The target was a DUF4488 domain-containing protein from Flavobacterium.

Target sequence: MRQFLLFVLLLTGIFGYSQNSFPESWIGNWKGELEIIAPASGAVQAKFPMEIKIGTTDEAGEWSWTIIYNHKDVRNYLLRAKDKSRGLYEIDELNKIVLDLAVFGNTTISSFEVDKMRIVDFHELKDGKMYFSLISYDESKANLSGSGTAEIPTVKSNVVTAMQRAVLEREK

Starting minibinder sequence: LSPDELELSDAVKQSLLDILRSEKLIEFKEAADKGEEAITILELELAIKPEGSDTETPYEVTIIASEEDGELVYDFTAKKISN

Folding the sequences together gives this model.
């Protein structure tokens, strides 16, 4: 009786963890609309369909991560674990580009630079929906401030000039 | 600009370039190696709400990439989709 109760408690703990963890709990087809947001007003200036498909592969520590823009622009990527205990992953674009991805519970954050543009994206799984957002700015247009001393170091500050967002729902 | 064309805002242009990422640059480099001076790198249908309108209208947006003085240059067109 005692060993059975301990065995049951261990099994429920293991299953509960696996069912609620990134990326396994994120597996599915997620659909919504990508919105491009106006500076100042926050109005939706433009929108189009967006999908994210997350699935398994034959390799441990690897998942498929497919983005589809406007039903036809398909980006077939792979998600790979680098150090799951530290929440460290990467997106392999399968063209020699590899993007770091950090996990914070139910949120992923990636920050990368392409051709002077800093891009930061976010995915949050909450209440059965995936919330996507992306911001960007030209790193070369930083405002400099501070005195360049140890007490008041030089600071580079950028204005964020683009914002996108989407609310994606799991396809049934 | 023709009557069915729209000038895209800088924010929309920047967001579309963010979607391109590096993959479309590879397509441009391949075309440039074949002697093409400019290529279409993105075609999307966007629902756009133009300034002064309360109605979303579908536009076909095209981005053409070319090279000028060793730098990538992007030309955007947005054409209203009729009927």
């Amino acid at each position: 009786m005692r060993q059975f109760l301990l065995f049951v408690l261990l099994l429920t703990g293991i299953f509960g963890y696996s069912q609620n963890s990134f990326p396994e709990s994120w597996i599915g087809n997620w659909k919504g609309e990508l919105e491009i947001i106006a500076p100042a007003s926050g109005a939706v200036q433009a929108k189009f369909p967006m999908e994210i498909k997350i699935g398994t592969t034959d390799e441990a520590g690897e998942w498929s991560w497919t983005i589809i823009y406007n039903h036809k622009d398909v980006r077939n990527y792979l998600l790979r674990a680098k150090d799951k205990s530290r929440g460290l992953y990467e997106i392999d674009e399968l063209n020699k580009i590899v993007l770091d991805l950090a996990v914070f519970g139910n949120t992923t954050i990636s920050s990368f630079e392409v051709d002077k543009m800093r891009i930061v994206d976010f995915h949050e799984l909450k209440d059965g929906k995936m919330y996507f957002s992306l911001i960007s700015y030209d790193e070369s247009k930083a405002n400099l401030s501070g005195s360049g001393t140890a007490e008041i170091p030089t600071v580079k500050s950028n204005v964020v000039t683009a914002m996108q967002r989407a609310v994606l729902e799991r396809e049934k | 600009l023709s009557p069915d064309e729209l000038e895209l805002s800088d924010a929309v242009k920047q967001s579309l370039l963010d979607i391109l990422r590096s993959e479309k640059l590879i397509e441009f480099k391949e075309a440039a190696d074949k002697g093409e001076e400019a290529i279409t790198i993105l075609e999307l249908e966007l629902a756009i709400k133009p300034e002064g309108s309360d109605t979303e209208t579908p536009y076909e947006v095209t981005i053409i990439a070319s090279e000028e003085d060793g730098e990538l240059v992007y030309d955007f067109t947005a054409k209203k989709i009729s009927n």

All structures and binding outcomes here were predicted by computer, not measured.

The first variant combined Ser15Trp and Leu16Tyr in the binder's first helix and was expected to reduce affinity sharply. Ser15 had rested against the target's Ile36 and Gln164, its backbone hydrogen-bonded to the latter. Tryptophan reached the target's Leu34, Phe48 and Tyr69, but that bond disappeared and the binder shifted, perhaps to accommodate the bulk. Position 16 only grazed the target either way. The starting design remained the reference, the best design so far.

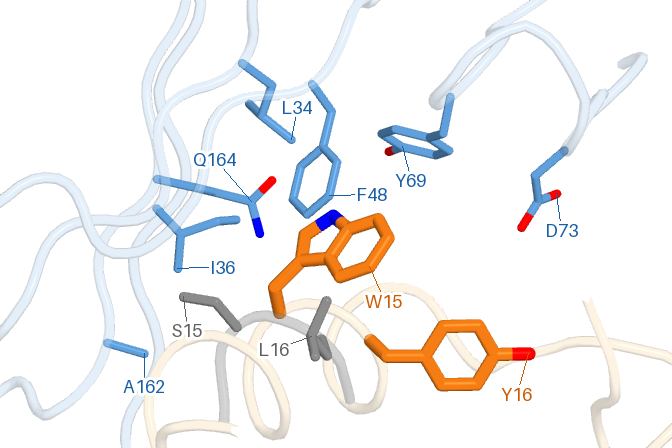
Ser15Trp and Leu16Tyr near target Leu34, Ile36, Phe48, Tyr69 and Gln164, with old side chains gray, new ones orange and target residues blue. Here and below, any dashes link polar atoms that lie close in one sampled model; a bond that most other predictions lack is treated as absent in the text.

Glu23Pro in the helix, together with Ile48Leu in a loop, was predicted to reduce affinity. Leu48 gained contact with the target's Ala46, but position 23 lost its hydrogen bond to target Tyr77, and binder Gln14 lost its bonds to target Ser136 and Thr161. Neither substitution could be blamed individually.

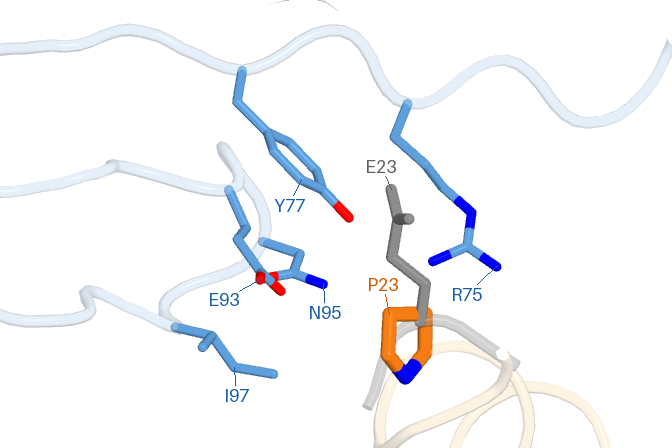
Glu23Pro beside target Arg75, Tyr77 and Asn95.

Ile19Arg, alone, also reduced predicted affinity. This helix isoleucine had nestled against the target's Leu34, Phe48 and Tyr69. Arginine hydrogen-bonded to target Tyr69 and Gln164, but gave up hydrophobic contact and brought a positive charge near target Arg75. The new bonds apparently did not cover those costs.

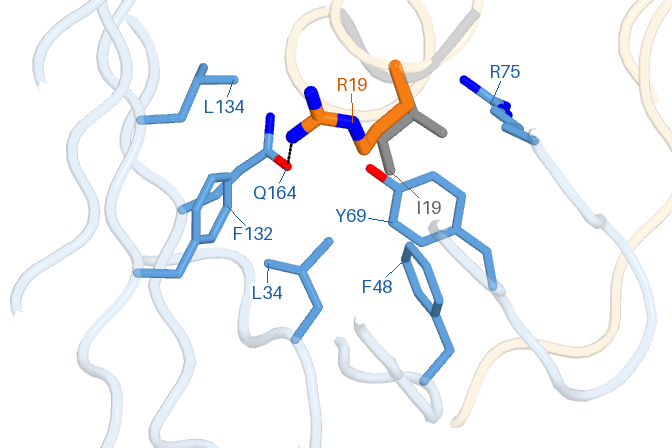
Ile19Arg among target Leu34, Phe48, Tyr69, Arg75 and Gln164.

On the binder's first strand, Leu46Phe was expected to reduce affinity. Both side chains lay against the target's Phe48, but with phenylalanine present, binder Leu44 lost touch with target Phe48 and Asn70. The larger ring may have displaced its neighbor.

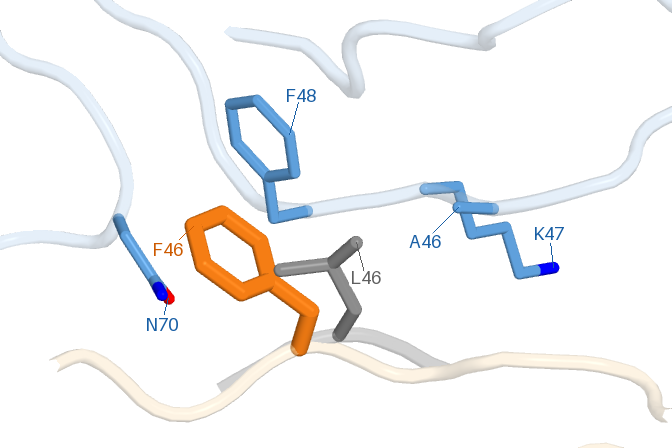
Leu46Phe with target Ala46, Lys47, Phe48 and Asn70.

The helix substitutions Ile19Trp and Lys24Ala brought a large reduction in predicted affinity. Tryptophan kept contact with the target's Phe48 and Tyr69 but exchanged hydrophobic Leu34 for charged Asp73, suggesting a poor fit. Alanine removed Lys24's faint contacts with target Asp73 and Arg75, and could also have contributed.

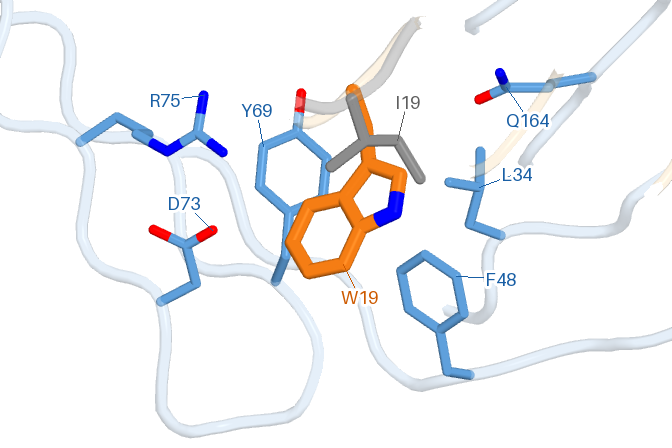
Ile19Trp near target Leu34, Phe48, Tyr69 and Asp73.

Ser22Arg, also in the helix, left expected affinity about the same. Serine had hydrogen-bonded to the target's Glu93 and touched its Ile97. Arginine formed a salt bridge with Glu93 and extended to target Phe112 and Val114. However, binder Asp18, Ile19 and Arg21 all lost some packing, which may have offset the gain.

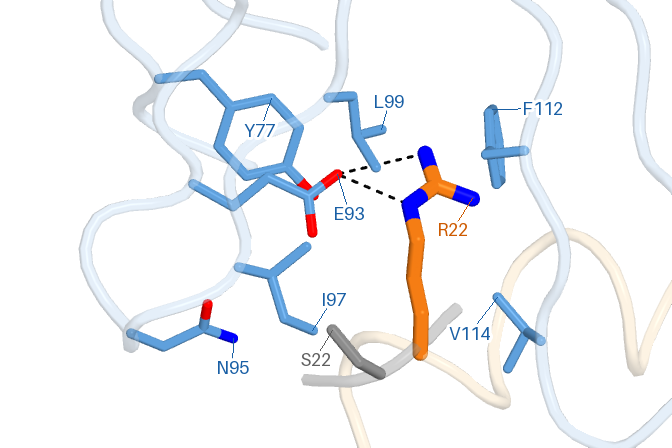
Ser22Arg with target Glu93, Ile97, Phe112 and Val114.

Glu56Phe, on the second strand, was expected to enhance affinity, and this variant became the reference. Glutamate had formed a salt bridge with the target's Lys47. Phenylalanine still lay against that lysine and also reached target Val44. Lysine has a long hydrocarbon stem, so covering it and the valine plausibly offered more than the charge pair had.

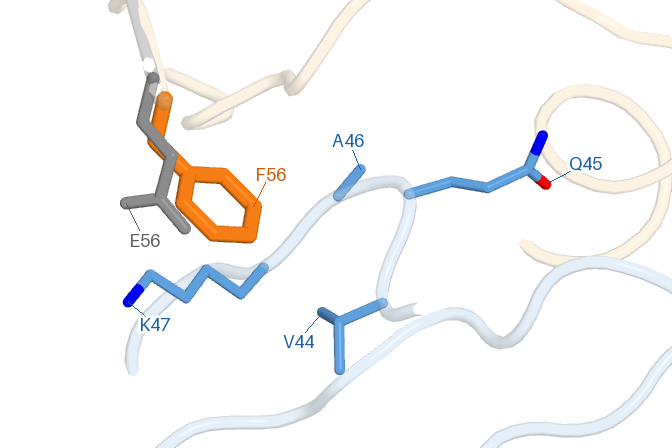
Glu56Phe beside target Val44 and Lys47.

With Gln14Glu and Arg21His in the helix, predicted affinity hardly moved, and neither was kept. Glu14 preserved the packing against target Met117, Thr161 and Ala162 and the side-chain hydrogen bonds to Ser136 and Thr161, losing only the bond to Ser136's backbone. His21 replaced a salt bridge to target Glu93 with a hydrogen bond, and touched target Val114 instead of Phe112.

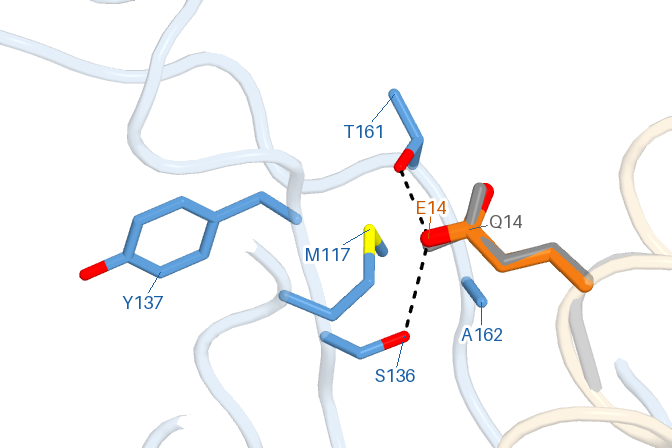
Gln14Glu among target Met117, Ser136, Thr161 and Ala162.

Pairing Ser22Arg with Leu42Val, on the first strand, made no appreciable difference to expected affinity. Arginine again bridged to the target's Glu93 and met its hydrophobic Ile97, Leu99 and Phe112, though close to the like charge of target Arg75. Valine lost a marginal contact with target Asp73, and binder Leu44 came away from target Phe48 and Asn70. The reference stood.

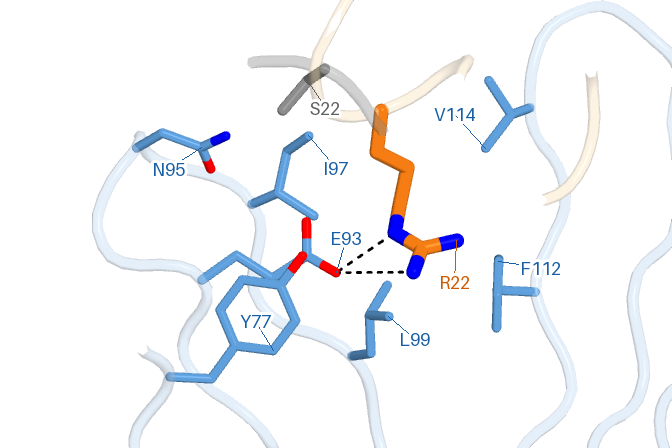
Ser22Arg near target Glu93, Ile97, Leu99 and Phe112.

Ile26Asn was likewise predicted to leave affinity essentially unchanged, and was not retained. This helix isoleucine had only brushed the target's Asn95, and asparagine found no lasting partner, so little seemed to be at stake.

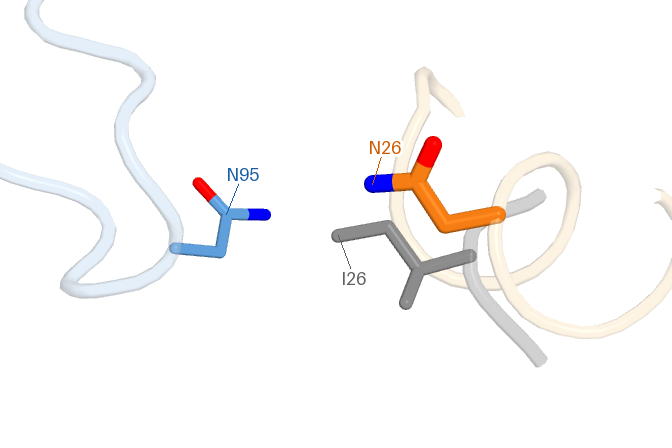
Ile26Asn and target Asn95.

A variant carrying Ser15Leu and Phe56Trp was expected to reduce affinity greatly. Tryptophan spread along the target from Val44 to Lys47, while Leu15 stayed against target Ile36 and Gln164 but lost the backbone hydrogen bond. As in the Ser15Trp variant, binder Ala11 and Val12 parted from target Pro39 and Gln45, respectively. That repetition suggested crowding at position 15, although it did not clear Trp56.

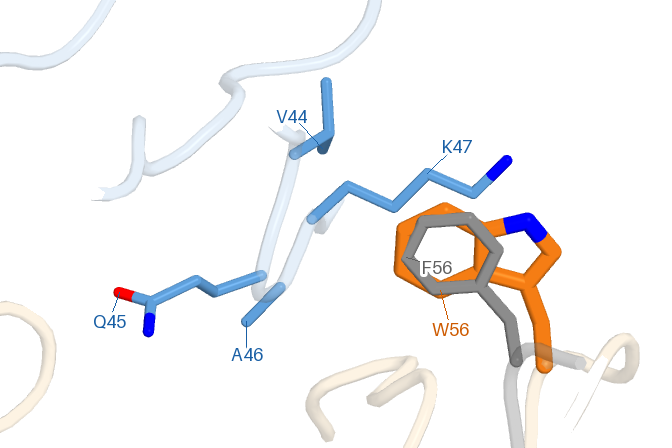
Phe56Trp along target Val44, Gln45, Ala46 and Lys47.

Ser22Arg together with the loop substitution Ile48Asp enhanced predicted affinity, and both entered the reference. Arginine traded serine's contact with target Ile97 for the Glu93 salt bridge and packing against Phe112 and Val114. Ile48 had skimmed the target's Gln45 and Ala46, whereas aspartate made no stable contact. The helix gained packing elsewhere as the first strand lost some. Because Ser22Arg had been neutral before, Asp48 or the combination may have mattered, but the contacts did not show how.

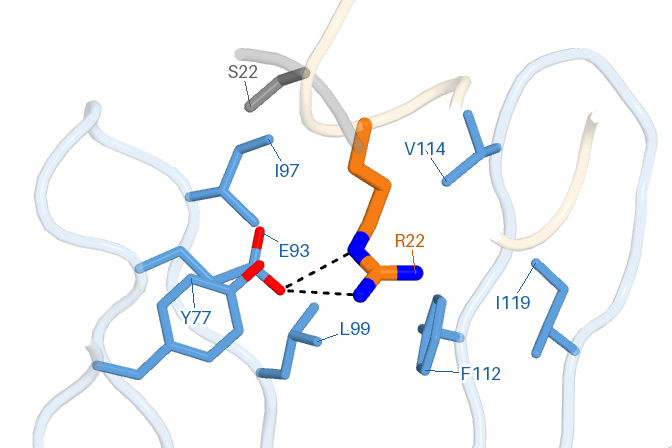
Ser22Arg alongside target Glu93, Phe112 and Val114.

Leu16His and Ile19Ala, both in the helix, were expected to reduce affinity steeply. Position 16 remained at the margin of the interface. Ala19 kept the backbone hydrogen bond to target Arg75 but lost isoleucine's packing against target Phe48, Tyr69 and Gln164. An underfilled pocket was a likely cause, though histidine's share was unknown.

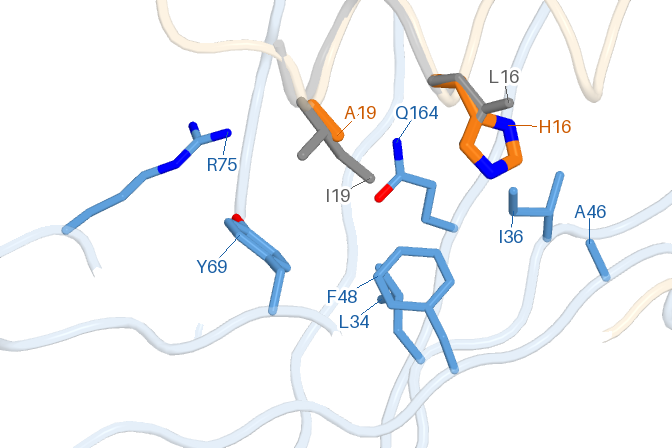
Ile19Ala and Leu16His near target Ile36, Phe48, Tyr69, Arg75 and Gln164.

Ile26Gly in the helix, with Leu46Val on the first strand, was predicted to enhance affinity, so both were carried forward. Position 26 had no persistent target contact before or after. Valine touched the target's Ala46 more lightly than leucine had, while binder Leu44 gained contact with it. A smaller side chain may have let the strand settle, consistent with the Leu46Phe result, but the two substitutions were not tested separately.

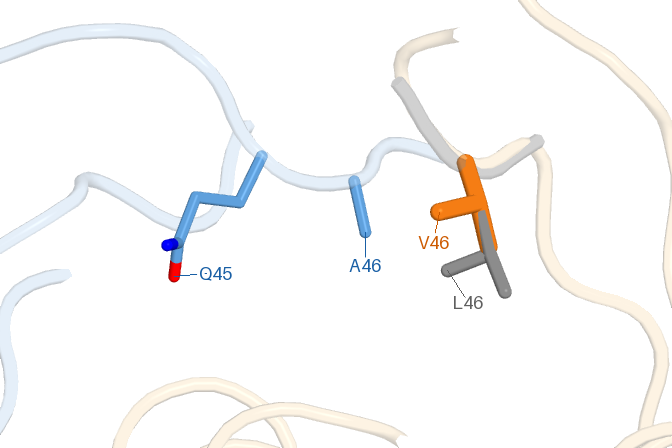
Leu46Val beside target Gln45 and Ala46.

Combining Glu23Pro with Leu42Val left expected affinity roughly level and the reference unchanged. Proline leaned on the target's Arg75 as glutamate had, and Val42 only grazed target Asn70. Proline was therefore tolerated in this setting, possibly because Glu23 no longer had a bond to target Tyr77 to lose.

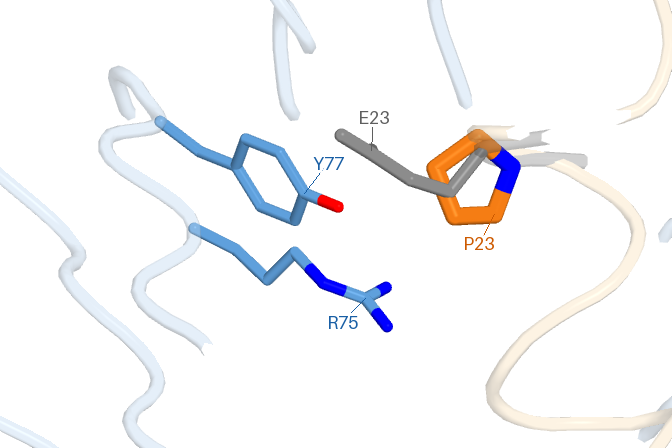
Glu23Pro with target Arg75 and Tyr77.

The strand substitutions Leu44Ile and Phe56Arg were expected to reduce affinity. Ile44 held on to the target's Phe48 but lost its Ala46. Arg56 kept contact with target Val44 and Lys47 and added a hydrogen bond to Val44's backbone, yet placed a positive charge beside the lysine. Repulsion, lost packing or both could have been responsible.

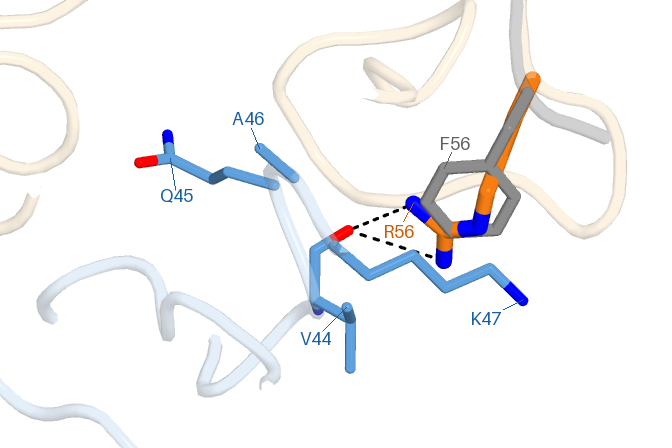
Phe56Arg near target Val44 and Lys47.

The best design overall carried Ser22Arg, Ile26Gly, Leu46Val, Ile48Asp and Glu56Phe. Together they were expected to enhance affinity greatly over the start, and the interface was modelled with confidence.

Final sequence: LSPDELELSDAVKQSLLDILRREKLGEFKEAADKGEEAITILELEVADKPEGSDTFTPYEVTIIASEEDGELVYDFTAKKISN

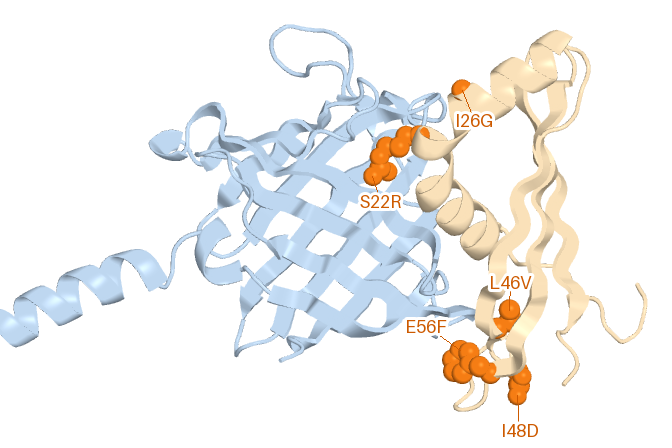
The final complex, with the target pale blue, the binder pale orange and side chains that differ from the start as orange spheres.

For this target, the predictions favored a binder helix with closely fitted side chains. Position 19 did best with a medium-sized hydrophobic residue, isoleucine, against target Phe48 and Tyr69, and position 15 with a small serine beside target Ile36 and Gln164. Binder Gln14 and Asp18 supplied hydrogen bonds to target Ser136, with glutamate tolerated at 14. Binder Arg22 paired with target Glu93, although it brought no predicted gain alone.

On the strands, the clearest preference was for phenylalanine at 56, covering target Val44 and Lys47. The favored design also kept Leu44 against target Ala46 and Phe48, with a compact valine at 46. Its Gly26 and Asp48 made no lasting target contact, and their roles stayed unexplained.

The predictions argued against arginine at 19 and phenylalanine at 46. With less certainty, since the evidence came from paired substitutions, they also discouraged bulk at 15, very large or very small residues at 19, and a positive charge at 56.